The target is THAP domain-containing protein 4 from Ranoidea.

Target sequence, possibly a single domain: MSLEPSTDAPPLNPAVAPLAWLLGTWVSDPLGEGEFPSIPSFHYTEKAVISHVGQPMLNFTFCASNPETGKPLHRECGFIRVKPGTNQVAFVCAQNIGVVEVEEGEVQGEQLTLTSHSLSRISFAKKPHVQQISRIFRLTPEGKLEQTVSMATSTQTMAPHLRVTYKKVTS

Starting minibinder sequence: GITDKDYDEFYDLLQEAAKDGYTPRQVSKLIFDFLNKKKADDDDYGENFFELLEYFADYFEFDKNGRIRPRQ

All structures and outcomes here are computed predictions, plausible but not checked by measurement.

## Step 1: Leucine at 45

Q: Binder Y45, in helix 3, hydrogen-bonds to target N66 and rests against target K71 and L73. How does Y to L at position 45 fare?

A: It scores far below the starting design, which remains the running best. The binder can no longer be placed on the target with confidence. Leucine is hydrophobic but has neither the ring nor the hydroxyl, so it probably cannot supply tyrosine's combination of packing and hydrogen bonding.

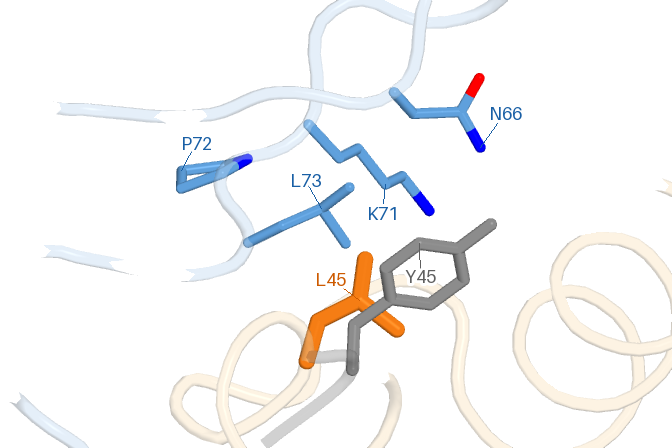
Y to L at position 45, with the old side chain in gray, the new one in orange, and target N66, K71, P72 and L73 in blue. Here and below, any dashes link polar atoms that lie close in one sampled model; the text follows the consensus of the predictions, so the two can differ.

## Step 2: Methionine at 32

Q: In helix 2, binder F32 lies against target N66 and L73. What follows from F to M at position 32?

A: The mutation is expected to hurt badly and is dropped. No reliable binding arrangement emerges. These target strand residues may need the particular shape of a phenyl ring, which flexible methionine does not reproduce.

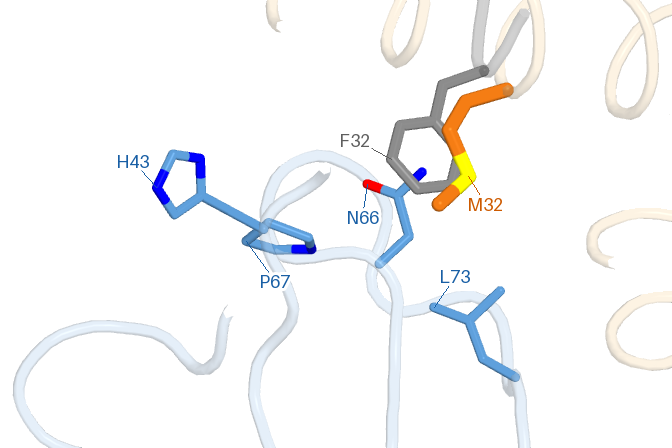
F to M at position 32, beside target H43, N66, P67 and L73.

## Step 3: Valine at 49

Q: Binder F49, in helix 3, meets the hydrophobic target residues F42 and L73. What does F to V at position 49 do?

A: The variant comes out far behind in the prediction, so F49 stays. Its position on the target is uncertain. Valine is likely too short to span F42 and L73, and its branched shape is also less suited to a helix.

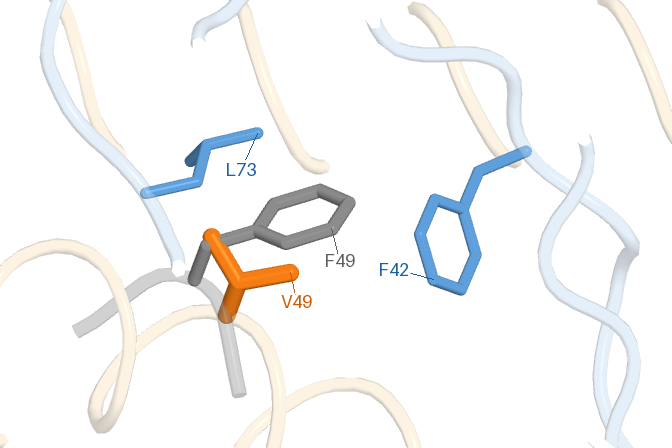
F to V at position 49, with target F42 and L73.

## Step 4: Tyrosine at 28

Q: Binder S28, in helix 2, hydrogen-bonds to the backbone of target S41 and touches target F42. How does S to Y at position 28 compare with the running best?

A: It scores far below and is set aside. The model finds no convincing fit. Tyrosine retains a hydroxyl but carries it at the end of a large ring, probably too far out to make serine's close bond to the backbone.

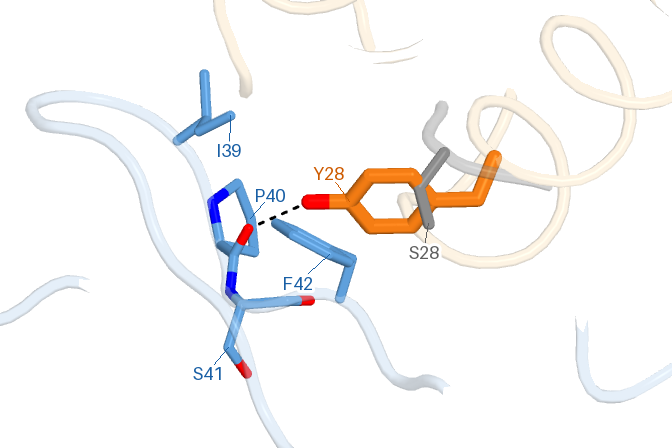
S to Y at position 28, near target I39, P40, S41 and F42.

## Step 5: Glycine at 28

Q: S to G at position 28 removes the binder side chain that meets target S41 and F42. What is the predicted effect?

A: This mutation is expected to hurt greatly, and S28 is retained. The complex has no dependable geometry. Glycine cannot crowd the target, so the likely costs are the missing hydrogen bond and packing, perhaps along with a looser helix.

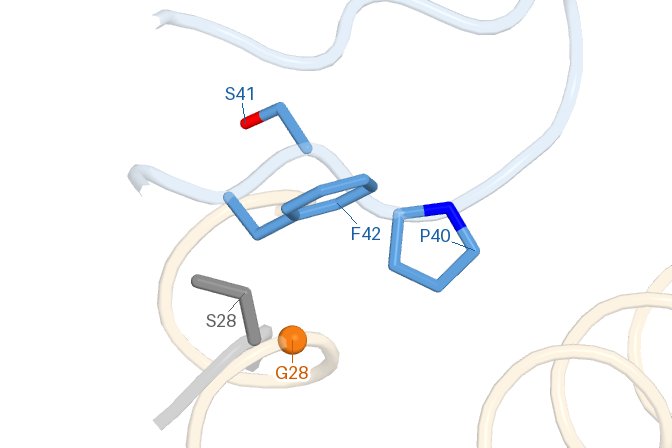
S to G at position 28, with target P40, S41 and F42.

## Step 6: Valine at 31

Q: Binder I31, in helix 2, only grazes target P40. Where does I to V at position 31 leave the design?

A: It comes out behind the running best, though less severely than the earlier variants, and is not kept. V31 makes no consistent contact with the target. So faint an original contact explains little, and the lost methyl group may instead matter for the binder's own packing.

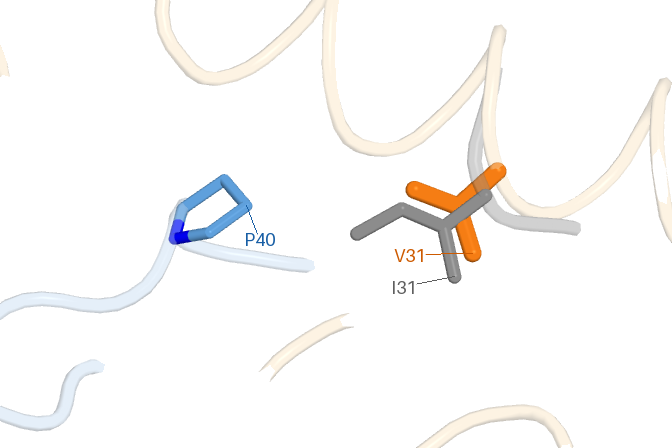
I to V at position 31, shown with target P40.

## Step 7: Tyrosine at 49

Q: F to Y at position 49 adds a hydroxyl to the binder ring that sits against target F42 and L73. How does it score?

A: Far below the running best, which keeps its phenylalanine. The prediction cannot settle on a bound arrangement. A hydroxyl may be hard to accommodate in this nonpolar patch, and together with valine the result suggests that both size and hydrophobicity matter here.

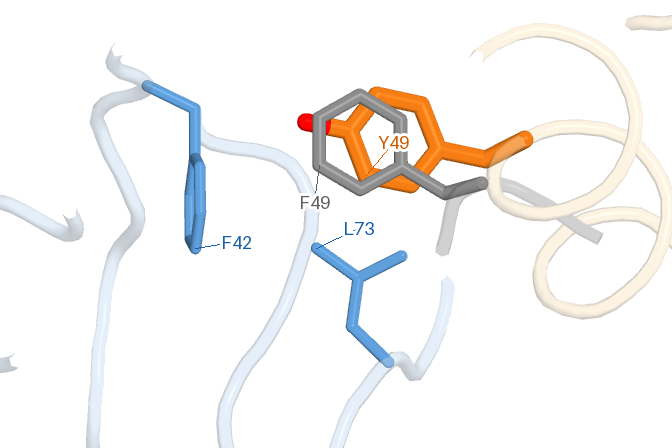
F to Y at position 49, next to target F42 and L73.

## Step 8: Leucine at 62

Q: From the binder's first strand, F62 contacts P40 in a target loop. What happens with F to L at position 62?

A: The design falls far behind in the prediction, and the mutation is discarded. No trustworthy placement remains. Aromatic faces pack well against proline rings, an interaction that leucine probably cannot match.

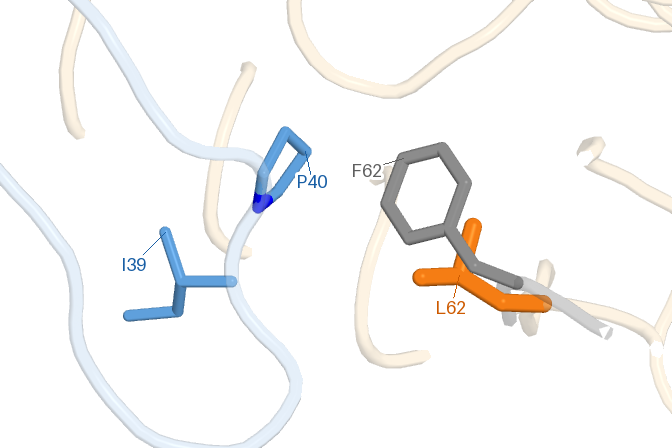
F to L at position 62, alongside target I39 and P40.

## Step 9: Leucine at 28

Q: S to L at position 28 puts a hydrophobic side chain where the binder's serine touches target F42 and bonds to the target S41 backbone. Is it expected to help or hurt?

A: It is expected to hurt substantially, leaving the running best unchanged. How this variant would dock is unresolved. Leucine cannot make the side-chain hydrogen bond, and it may be too bulky for the gap.

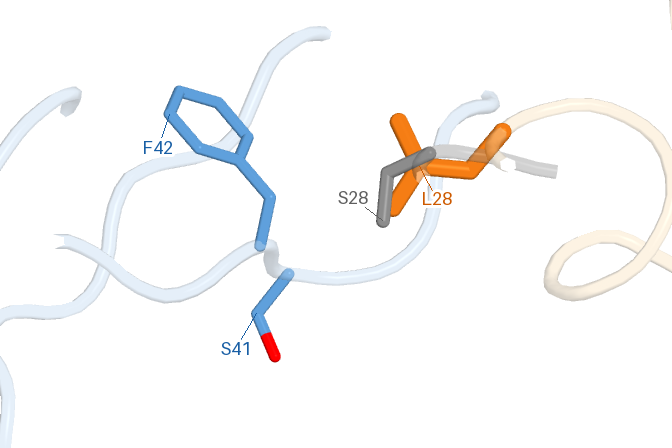
S to L at position 28, with target S41 and F42.

## Step 10: Glutamine at 28

Q: S to Q at position 28 gives the binder a longer polar side chain where serine meets target S41 and F42. What is the outcome?

A: Glutamine scores far below serine and is not adopted. The model gives no clear binding mode. Although an amide can form hydrogen bonds, this one likely reaches too far to replace the short link to the target backbone.

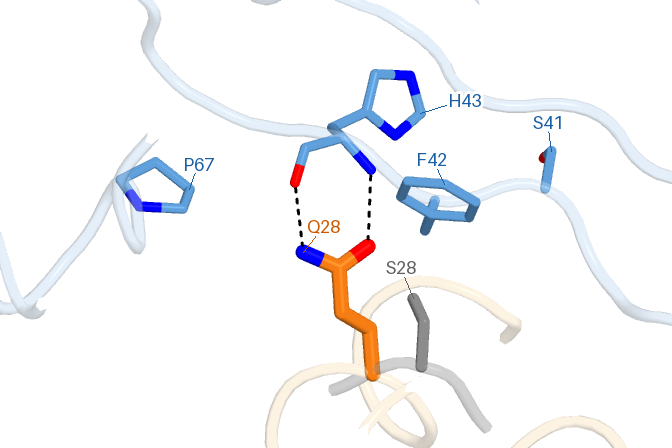
S to Q at position 28, among target S41, F42, H43 and P67.

## Step 11: Arginine at 28

Q: With S to R at position 28, a long, positively charged side chain replaces the binder's contact with target S41 and F42. How does the design respond?

A: It comes out far behind, so the starting design is still the running best. Its placement is again unreliable. The results at this position suggest a need for both small size and a hydroxyl close to the helix, which none of the replacements offers.

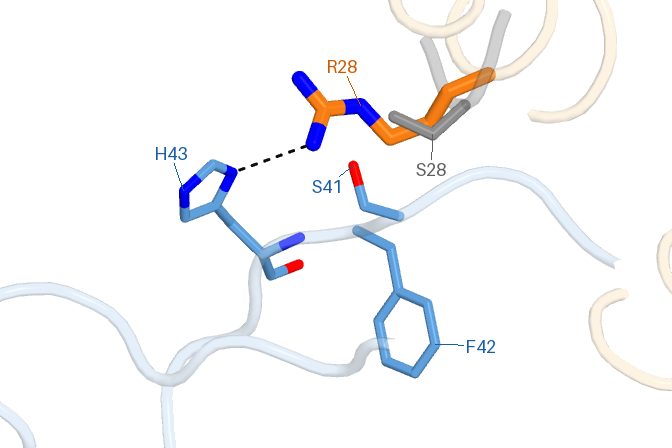
S to R at position 28, near target S41, F42 and H43.

## Step 12: Arginine at 50

Q: Binder F50, in helix 3, has no lasting contact with the target. What does F to R at position 50 bring?

A: The variant scores above the running best and takes its place. R50 now lies against I97 in a target loop. Arginine's long side chain probably extends the packing while leaving its charged tip in water. No salt bridge is predicted for it.

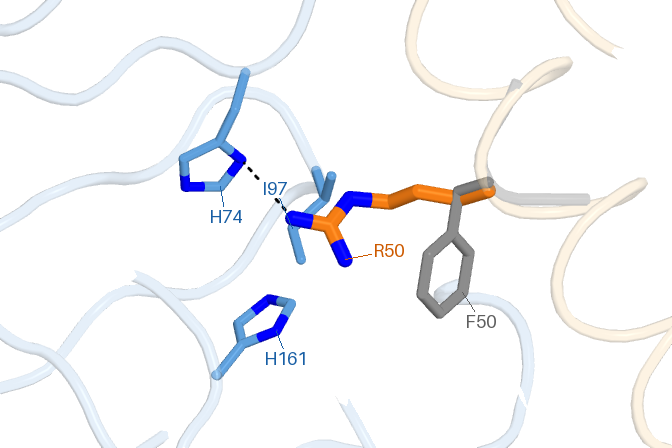
F to R at position 50, with target H74, I97 and H161.

## Step 13: Leucine at 27

Q: Binder V27, in helix 2, nestles against target P40. In the design carrying R50, how does V to L at position 27 fare?

A: It is expected to hurt a great deal, so V27 remains. The variant cannot be confidently positioned. Binder L53, F56 and F62 also gather around target P40, and a longer, differently branched side chain may disrupt their shared fit.

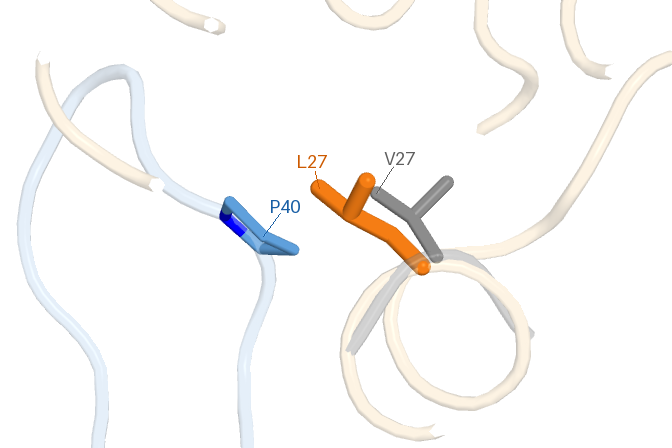
V to L at position 27, with the variant laid onto the earlier design's pose beside target P40.

## Step 14: Tyrosine at 25

Q: Binder R25, in helix 2, leans on target H43 and hydrogen-bonds to it. What comes of R to Y at position 25?

A: Tyrosine comes out ahead in the prediction and joins R50 in the running best. The hydrogen bond is gone, but Y25 lies across target S41, F42 and H43. The ring's broader packing appears to outweigh the lost bond.

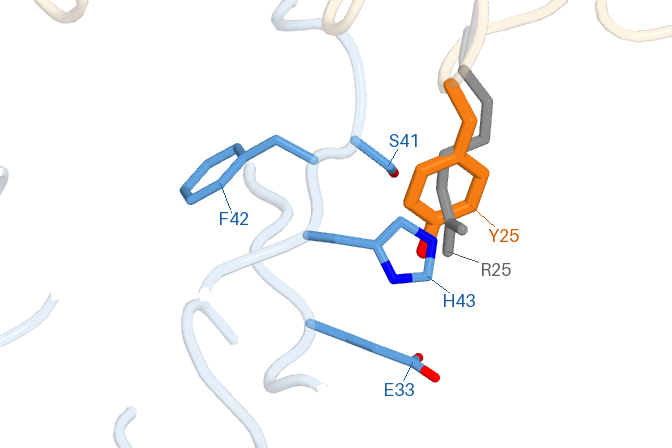
R to Y at position 25, beside target E33, S41, F42 and H43.

## Step 15: Aspartate at 36

Q: Binder N36, in helix 2, makes only glancing contact with target N66, T69 and K71. What is expected of N to D at position 36?

A: It is expected to help, and the running best now carries it along with Y25 and R50. D36 hydrogen-bonds to target N66, and the backbone of binder A40 gains a hydrogen bond to target K71. The carboxylate is a good acceptor for the N66 amide, and its negative charge may also draw K71 toward the binder.

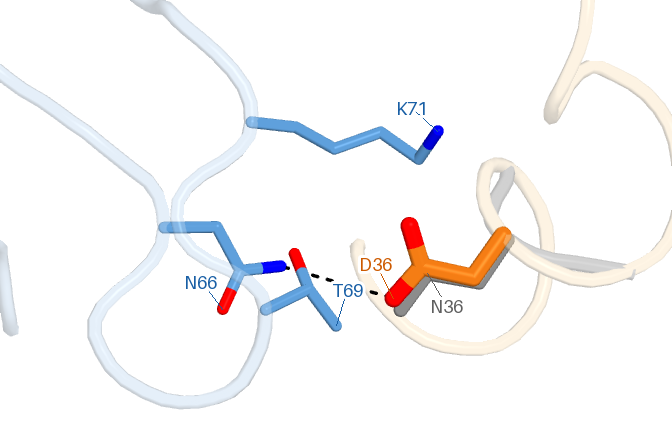
N to D at position 36, with target N66, T69 and K71.

## Step 16: Tryptophan at 32

Q: In the running best, binder F32 rests on target N66, P67 and L73. How does F to W at position 32 compare?

A: It scores far below, and F32 is kept. The model yields no well-defined complex. The larger ring system probably overfills the space, which fits the inference from methionine that this site favors phenylalanine's shape.

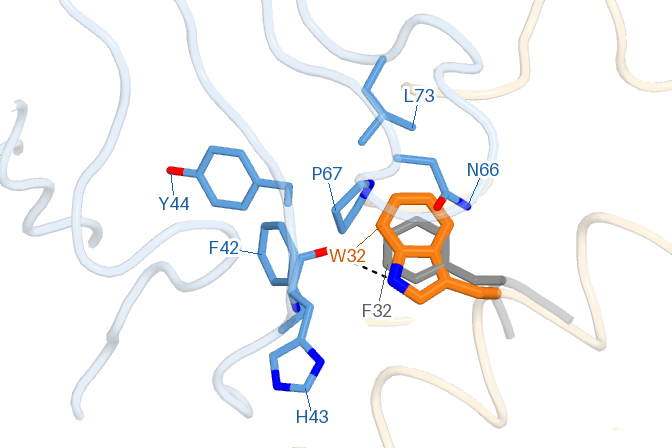
F to W at position 32, among target F42, H43, Y44, N66, P67 and L73.

## The resulting design

The best design overall is the one from step 15, which combines R to Y at position 25, N to D at position 36 and F to R at position 50. It scores far above the starting design, and its interface is predicted with confidence.

Final sequence: GITDKDYDEFYDLLQEAAKDGYTPYQVSKLIFDFLDKKKADDDDYGENFRELLEYFADYFEFDKNGRIRPRQ

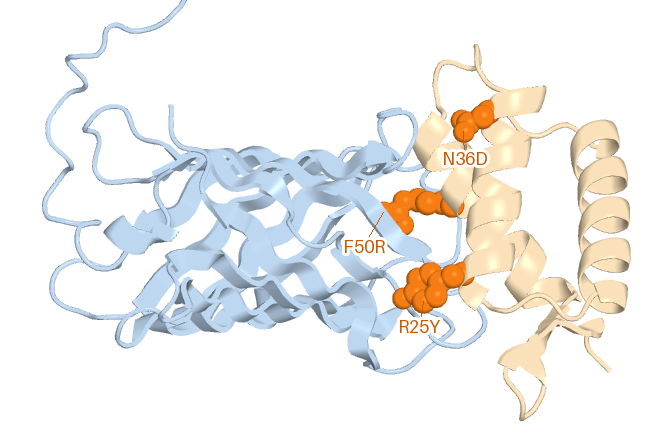
The whole final complex, with the target in pale blue, the binder in pale orange and the side chains that differ from the start as orange spheres.

## What this target wants from a binder

The predictions favor a closely fitted, largely aromatic core. Binder F32, Y45 and F49 converge on target L73, with F49 also covering target F42 and Y45 hydrogen-bonding to target N66. Around target P40, they favor a compact valine at binder position 27 and an aromatic ring at 62, with isoleucine preferred to valine at 31. Position 28 calls for serine, whose small side chain bonds to the target S41 backbone. Binder L53 and F56 also contact target P40, and binder E51 forms a salt bridge with target K126, but no step tests them.

The predicted gains lie around this core: a tyrosine at binder position 25 to cover target S41 through H43, an aspartate at 36 to accept a hydrogen bond from target N66, and an arginine at 50 to reach target I97.

The predictions argue against enlarging or removing the side chain at binder position 28, lengthening it at 27, or trading the core rings for nonaromatic side chains. Even close relatives, such as tyrosine at 49 or tryptophan at 32, are expected to hurt badly.